# Fitting a minibinder to the helices and strand edge of an OsmC family protein

A surface that mixes greasy side chains, charges and exposed backbone poses a chemical problem: a binder must cover the nonpolar parts while replacing the hydrogen bonds that the polar parts make with water. The target here, an OsmC family protein from Liquorilactobacillus, offers such a surface across its helices and the edge of a β-sheet.

Target sequence: MAYEVRSILKQVGYQVRSQTGEYTVLADEPVRAGGTAAAPNPVQYLLVALNSCLAITAESIAKNHPEIKLEKFEIVTTGKVKRFADKTSKIAAINVHFNLHTVLAPKEVKTFINSVIKYCTIHSSLDPDIQFNFEIEYL

Starting binder: QRMPLDDSEAGTKKLMKEMRAELKKRKAERAAKKGSKDGDDESVKLDIFFAMLVNDVDPFEPPQ

A model of the two together, with the target as the first chain:
Amino acid sequence: MAYEVRSILKQVGYQVRSQTGEYTVLADEPVRAGGTAAAPNPVQYLLVALNSCLAITAESIAKNHPEIKLEKFEIVTTGKVKRFADKTSKIAAINVHFNLHTVLAPKEVKTFINSVIKYCTIHSSLDPDIQFNFEIEYL
Amino acid sequence: QRMPLDDSEAGTKKLMKEMRAELKKRKAERAAKKGSKDGDDESVKLDIFFAMLVNDVDPFEPPQ
């Protein structure tokens, strides 16, 4: 399956309008970076894609296994950008914090989340040199 | 409770080994109890699911 995204610079700060299938999204930068603060920036969208992929993967795995009882599944991520002397930059670290309500024992929770990460297309597609730190909080 | 998850190849292998040992222990405990019905259906379903995960069986397929 192939995906297409068409993006147009709107000539308003750093506003970029993108179309993919029936969906439209806006990207921008904060005012301190010369944008208009009208929408998330590209780094924030990358973290949104990662969280969405992790959450959808978790639901896809749990969908046919009601014994897991995935009743709450929240993900908080932070990304740290490193800037280099040559003025290039990249995301160097991503911290991912899972919050869930579960009947699973601790080792089961770890095993389930490990599988979610394994099957997450976005995580598998990111630079392996990114320092990922995963934490799980469960109730 | 809050706990880290080591998603490295080594960390994953260790986790899988530990989960397999736990599943083997649970299976032995169920055999020793002979005829117990307390929570067995849900507990057995969970164990089957985690056995699929640790043995690289497609977790997106329904159990047979």

The 64-residue binder meets the target with a short N-terminal strand, two helices and a tail loop. All structures and outcomes here are model predictions, untested by experiment. Mutations are always in the binder, and each mutant is compared with the baseline, the best design so far.

## The second helix and tail loop

True or false: Ala32 to Arg with Phe50 to Leu makes a weaker binder. False; predicted binding barely shifts, and the starting design remains the baseline. Position 32 stays clear of the target. Leu50 keeps the ring's contacts with target Glu108 and Thr111 but no longer reaches Leu104 or Phe112, so a smaller hydrophobe seems adequate here.

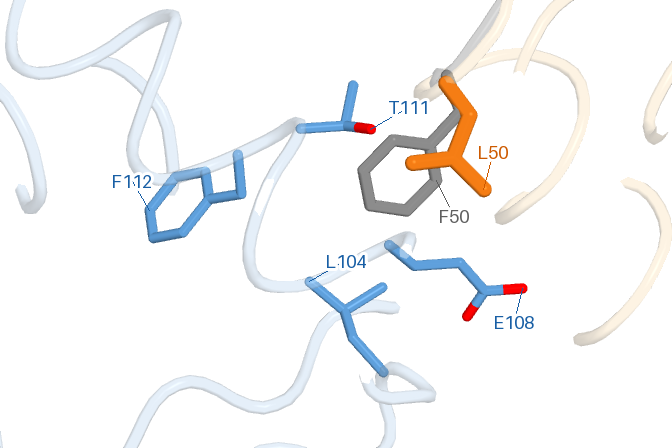
Phe50 to Leu beside target Leu104, Glu108, Thr111 and Phe112, with the old side chain gray, the new one orange and target residues blue. Only one of the repeated predictions is pictured each time, with dashes for its possible hydrogen bonds; the description keeps to bonds found in a majority of the models.

True or false: Pro4 to Glu with Phe49 to Tyr would cost some binding. True; much is predicted to be lost. Glu4 brings a negative charge close to target Glu135. Tyr49 still lies against target Ile61, His65 and Ile68 but loses Phe112. Charge repulsion, a hydroxyl in greasy surroundings, or both could be responsible.

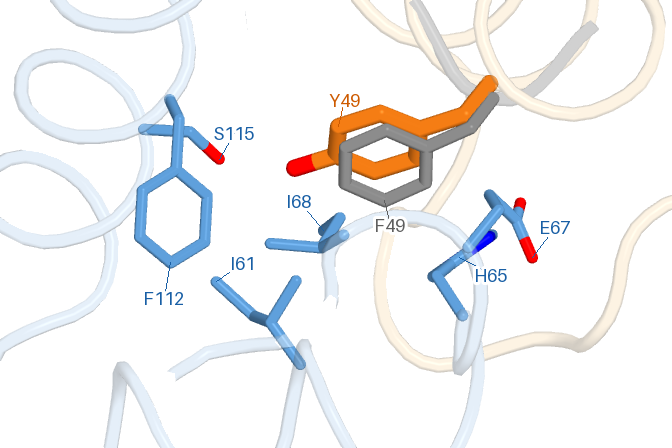
Phe49 to Tyr among target Ile61, His65, Ile68 and Phe112.

Does combining Glu18 to Gly, Phe60 to Ile and Glu61 to Arg reduce affinity? Yes, predicted affinity falls sharply, and the mutant cannot be placed reliably. In the baseline, Glu18 rests on target Lys107, Phe60 covers target Ser60, Ile61 and Tyr119, and Glu61 only grazes the target. Losing the ring or loosening the first helix with glycine might explain the result.

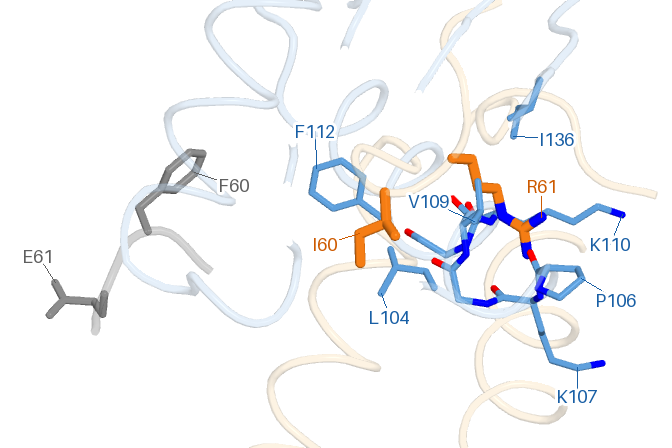
Phe60 to Ile and Glu61 to Arg laid onto the baseline pose, with target residues including Leu104, Lys107, Thr111 and Phe112.

## The strand and the helical face

True or false: Met3 to Ala with Asp6 to Ser weakens the binder. True; it is predicted to be weaker. Ala3 preserves the backbone hydrogen bond to target Ile136 but gives up methionine's packing against Pro106, Val109, Lys110, Ile136 and Tyr138. Position 6 only brushes target Asn114 either way, so the emptied pocket is the likelier cause.

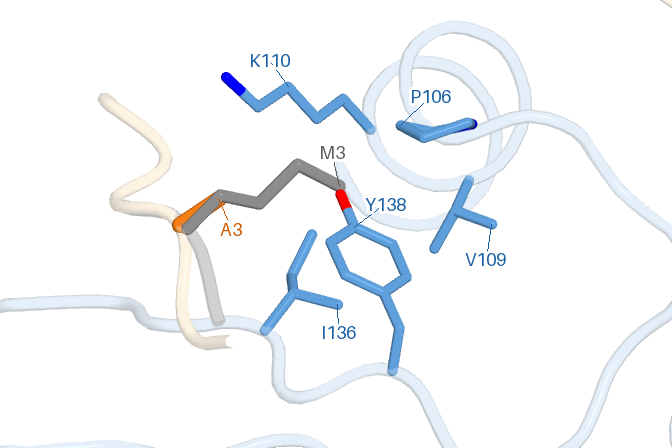
Met3 to Ala beside target Pro106, Val109, Lys110, Ile136 and Tyr138.

True or false: Phe49 to His with Phe50 to His would cost some binding. True; the predicted loss is large, with no dependable arrangement for the complex. The original rings together cover a patch that includes target Ile61, Ile68, Leu104 and Phe112. Histidine is also flat, but its nitrogens need polar partners that this patch probably cannot supply.

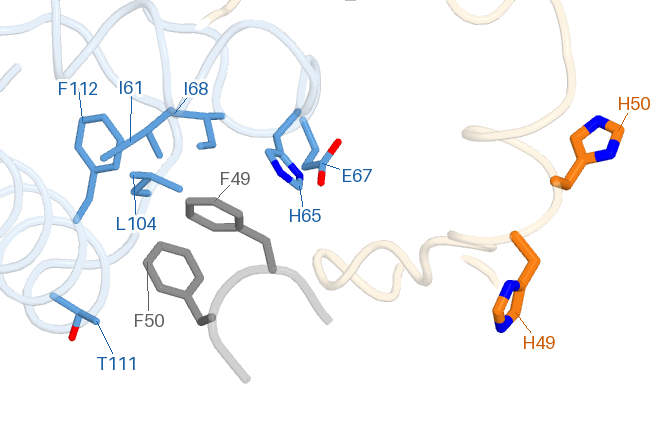
Phe49 to His and Phe50 to His laid onto the baseline pose near target Ile61, Ile68, Leu104 and Phe112.

Does combining Met3 to Gln, Leu53 to Trp and Pro63 to His reduce affinity? Yes, it is expected to drop steeply, and the binder's position becomes uncertain. Glutamine would put a polar amide in Met3's greasy pocket, and tryptophan may crowd target Thr111 and Ser115, where Leu53 sits. Pro63 makes little contact. The effects cannot be separated.

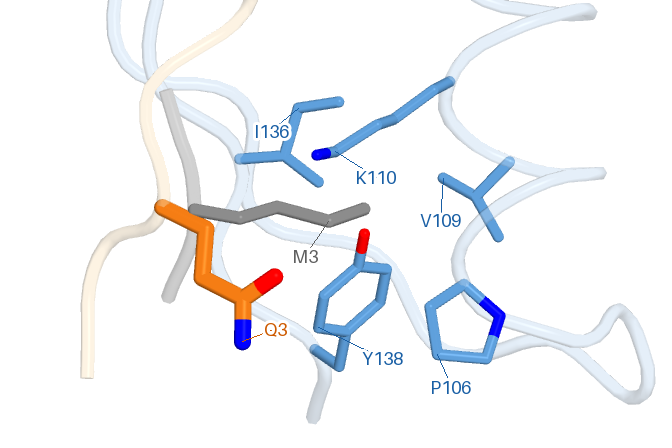
Met3 to Gln near target Pro106, Val109, Ile136 and Tyr138.

True or false: Leu46 to Asn with Phe49 to Met makes a weaker binder. True; it is modelled as far weaker. Asn46 gains a hydrogen bond to target Glu108 but leaves Ile68 and Leu104, while Met49 loses target Ile61 and Phe112. The new polar bond apparently cannot repay the lost nonpolar cover.

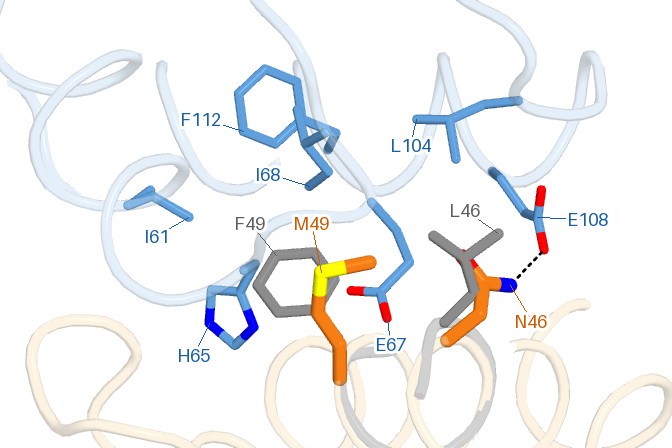
Phe49 to Met and Leu46 to Asn near target Ile61, Ile68, Leu104, Glu108 and Phe112.

True or false: Arg2 to Lys with Phe50 to Leu would cost some binding. False; predicted binding is retained, and the baseline stands. Lys2 stays against target His97, Glu135 and Glu137 without arginine's salt bridges. Such exposed ion pairs may be worth little in competition with water. Leu50 again keeps target Glu108 and Thr111.

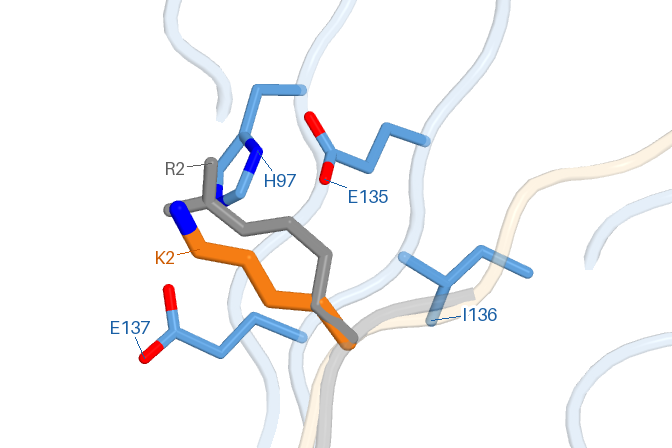
Arg2 to Lys beside target His97, Glu135 and Glu137.

Does Met3 to Tyr with Phe50 to Arg reduce affinity? Yes, computed affinity falls greatly, and no trustworthy complex emerges. A rigid tyrosine may not fit where methionine threads between target Val109 and Tyr138. Arginine could in principle pair with target Glu108, but would also bring charge toward Leu104 and Phe112. Either mutation could be at fault.

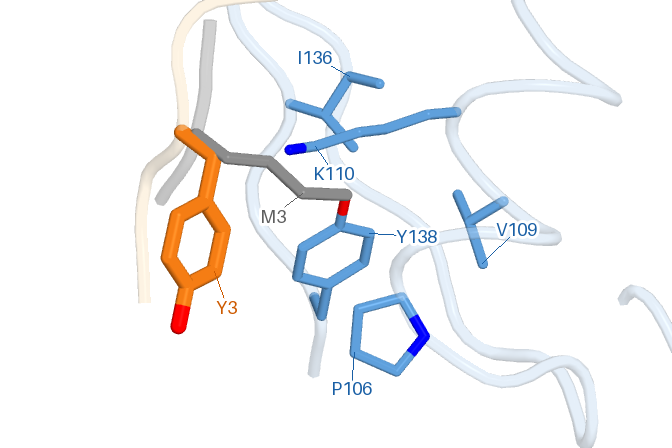
Met3 to Tyr among target Pro106, Val109, Ile136 and Tyr138.

## The first helix and neighboring contacts

True or false: Arg2 to Lys, Leu15 to Phe and Met19 to Gly together weaken the binder. True; it is predicted to be much weaker. Lys2 retains only target Glu137, and Phe15 adds target Thr111 to leucine's contacts with Lys110 and Asn114. Gly19 abandons target Lys107, Glu108 and Thr111. That gap and glycine's poor helix propensity are plausible causes, though the larger ring may contribute.

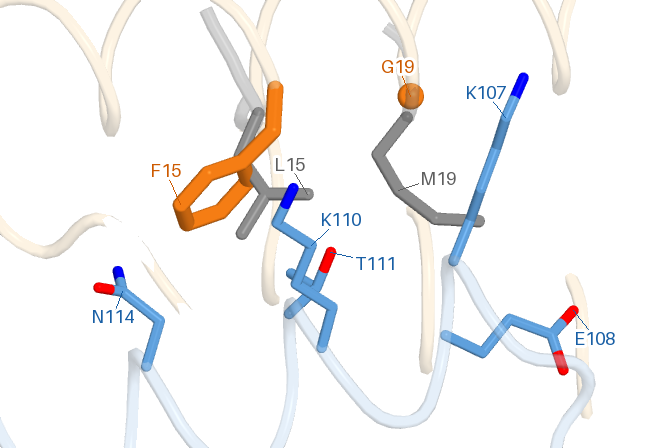
Leu15 to Phe and Met19 to Gly along target Lys107, Glu108, Lys110, Thr111 and Asn114.

True or false: Leu15 to Phe, Glu22 to Tyr and Phe49 to Leu would together cost some binding. True; the expected loss is large. Tyr22 newly reaches target Lys107, but Phe15 trades target Asn114 for Thr111, and binder Thr12 loses its hydrogen bond to Asn114. Leu49, like methionine earlier, misses target Ile61 and Phe112, suggesting that this position needs a ring's reach.

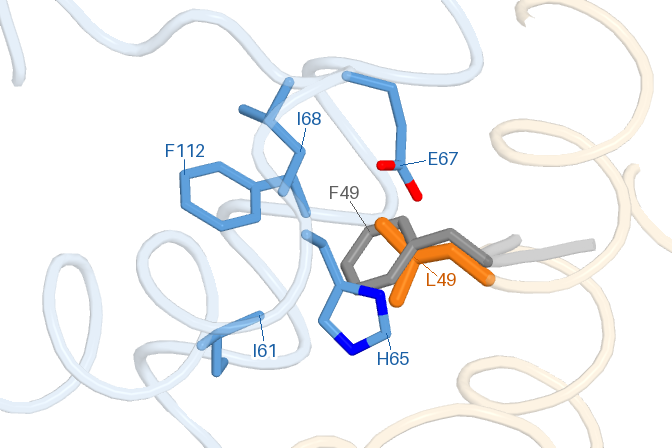
Phe49 to Leu among target Ile61, His65, Ile68 and Phe112.

Does combining Leu5 to Ile, Leu53 to Phe and Glu61 to Lys reduce affinity? Yes, predicted affinity decreases sharply. Ile5 keeps its backbone bond to target Phe134 and now leans on that residue, but leaves Lys110 and Asn114. Phe53 spreads onto target Asn114, and Lys61 makes no lasting contact. Binder Thr12 again loses its hydrogen bond, so the new shapes may be displacing the first helix.

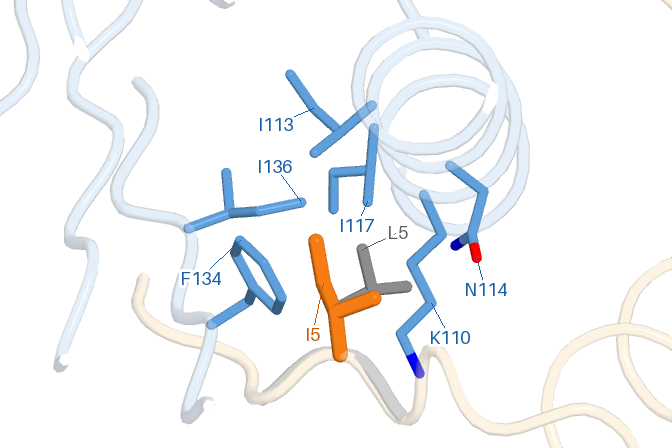
Leu5 to Ile near target Lys110, Ile113, Asn114, Phe134 and Ile136.

True or false: Glu18 to Gln with Met19 to Asn makes a weaker binder. True; it is predicted to be far weaker and finds no convincing placement. Gln18 removes a negative charge beside target Lys107. The short, polar Asn19 is probably a poor substitute for methionine across the carbon portions of target Lys107, Glu108 and Thr111.

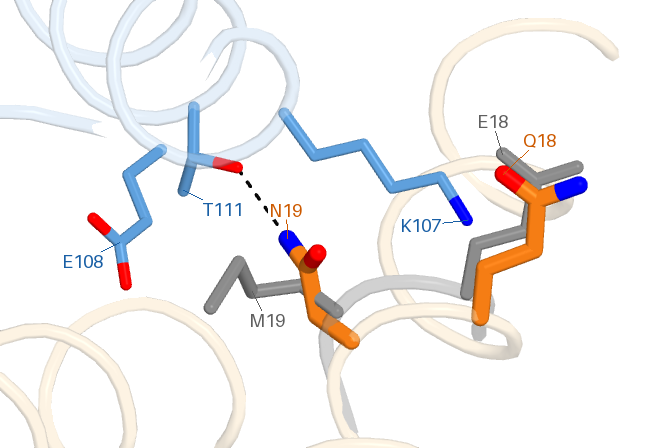
Met19 to Asn and Glu18 to Gln beside target Lys107, Glu108 and Thr111.

True or false: Met16 to Ala, Leu46 to Ile and Leu53 to Phe would together cost some binding. True; the modelled loss is severe. Ala16 gives up only glancing contacts, but Ile46 loses target Ile68 and Leu104. Phe53 swaps target Thr111 for Ile61, while binder Pro59 loses target Ile61 and Tyr119. Shape evidently matters even when the replacements are all hydrophobic.

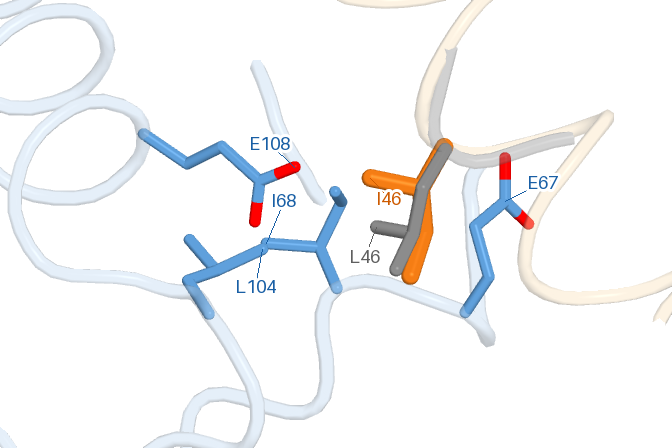
Leu46 to Ile near target Glu67, Ile68, Leu104 and Glu108.

## The loops and the rim

Does Leu53 to Ile with Val57 to Glu reduce affinity? No, predicted affinity increases, and this mutant becomes the baseline. Ile53 touches target Thr111 and Ser115 just as leucine did, and Glu57 merely skims target Tyr119 where valine had no lasting contact. The contacts do not explain the gain, and neither mutation can be credited alone.

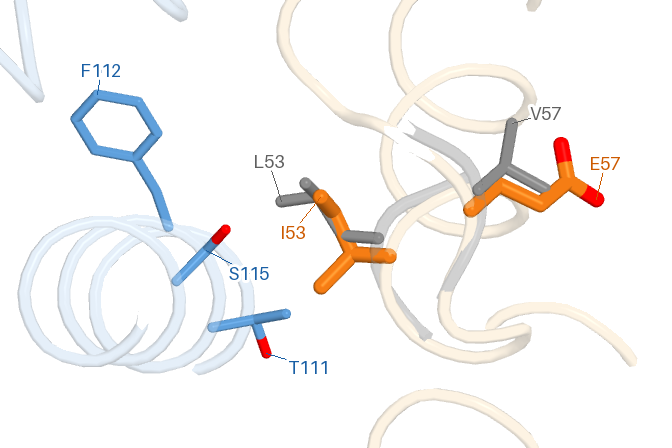
Leu53 to Ile and Val57 to Glu, with target Thr111, Phe112 and Ser115.

True or false: Glu42 to Ala, Phe49 to Tyr and Glu61 to Lys together weaken the binder. True; it is predicted to be weaker than the new baseline. Ala42 removes an acid near target Lys69, and Lys61 loses the backbone hydrogen bond that Glu61 now makes to target His65. This time Tyr49 keeps all of phenylalanine's contacts, so any penalty from it may lie in burying the hydroxyl.

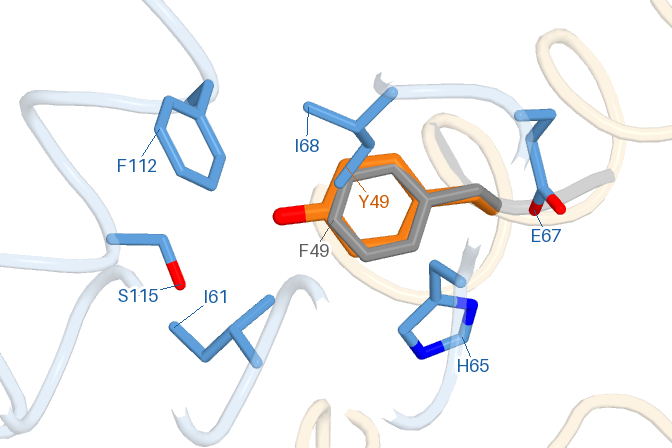
Phe49 to Tyr beside target Ile61, His65, Ile68 and Phe112.

True or false: Gln1 to Gly, Asp7 to Tyr and Pro63 to Val would together cost some binding. False; the mutant is predicted to gain binding and becomes the baseline. Asp7 touched only target Phe134, whereas Tyr7 also lies against Asn114, Ile117 and His123 and hydrogen-bonds to the backbone of Lys118. Gly1 stops packing against target Tyr138 but keeps their backbone bond, and Val63 loosens contact with target His65. Tyrosine is the likeliest contributor, though it is never tried alone.

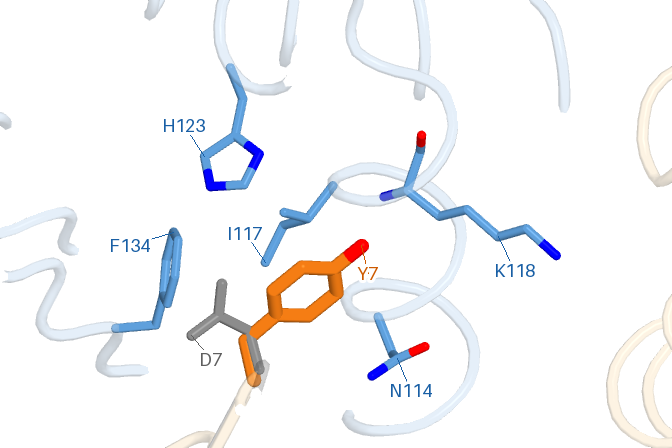
Asp7 to Tyr among target Asn114, Ile117, Lys118, His123 and Phe134.

Does Met3 to Leu with Phe60 to Trp reduce affinity? Yes, computed affinity drops greatly. Leu3 keeps most of the pocket but loses side-chain contact with target Ile136. Trp60 still covers target Ser60, Ile61 and Tyr119, yet its backbone bond to Asn64 disappears, as do the holds of binder Glu61 and Pro62. The bulkier ring may unseat the tail.

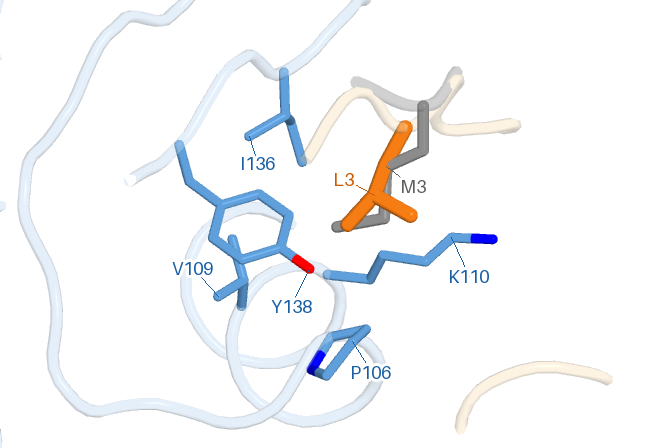
Met3 to Leu among target Pro106, Val109, Lys110, Ile136 and Tyr138.

True or false: Arg2 to Lys, Lys27 to Ala and Lys45 to Arg together make a weaker binder. False; predicted binding hardly moves, and the baseline is kept. Lys2 loses the salt bridge to target Glu135, Arg45 gains one with target Glu67, and position 27 stays out of the interface. These changes may offset each other or simply matter little.

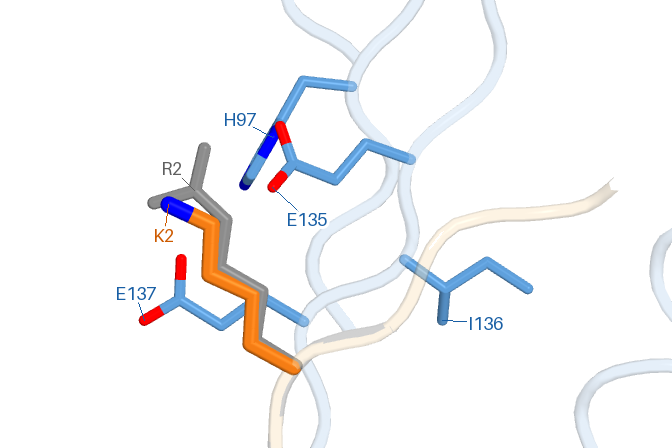
Arg2 to Lys near target His97, Glu135 and Glu137.

## What the target wants from a binder

The best design carries Gln1 to Gly, Asp7 to Tyr, Leu53 to Ile, Val57 to Glu and Pro63 to Val. It is predicted to bind far better than the start, with a confidently modelled interface.

Final binder: GRMPLDYSEAGTKKLMKEMRAELKKRKAERAAKKGSKDGDDESVKLDIFFAMIVNDEDPFEPVQ

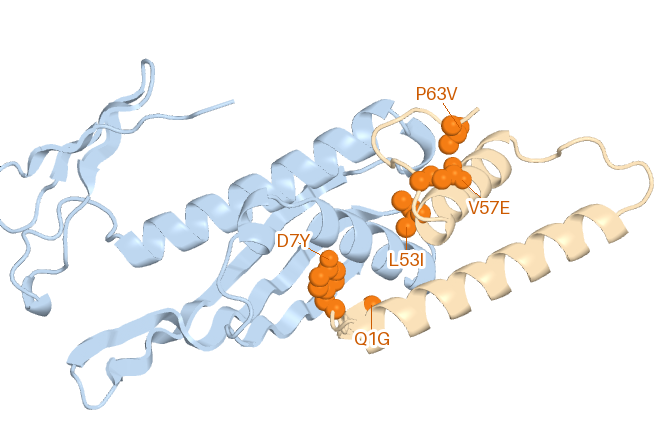
The final complex, with the target pale blue, the binder pale orange and side chains that differ from the start as orange spheres.

Because every mutant combines mutations, preferences at single positions are inferences. At the sheet edge, the predictions favor backbone pairing with target Phe134, Ile136 and Tyr138, a flexible methionine at binder position 3, leucine at 5, and a tyrosine at 7 that supplies both a ring and a hydrogen bond.

Over the nonpolar patch of target Ile61, Ile68, Leu104 and Phe112, they favor binder Leu46, Phe49, and either phenylalanine or leucine at 50. Along the target helix from Lys107 to Ser115, they favor the aliphatic side chains of binder Leu15, Met19 and Ile53, with Glu18 beside target Lys107. In the tail, they favor Phe60 against target Tyr119 and intact backbone bonds to target Asn64 and His65.

Arginine and lysine appear interchangeable at binder positions 2 and 45. The predictions argue against polar or charged groups at the hydrophobic anchors, bulky rings at 15 and 53, glycine in the first helix, and an acid next to target Glu135.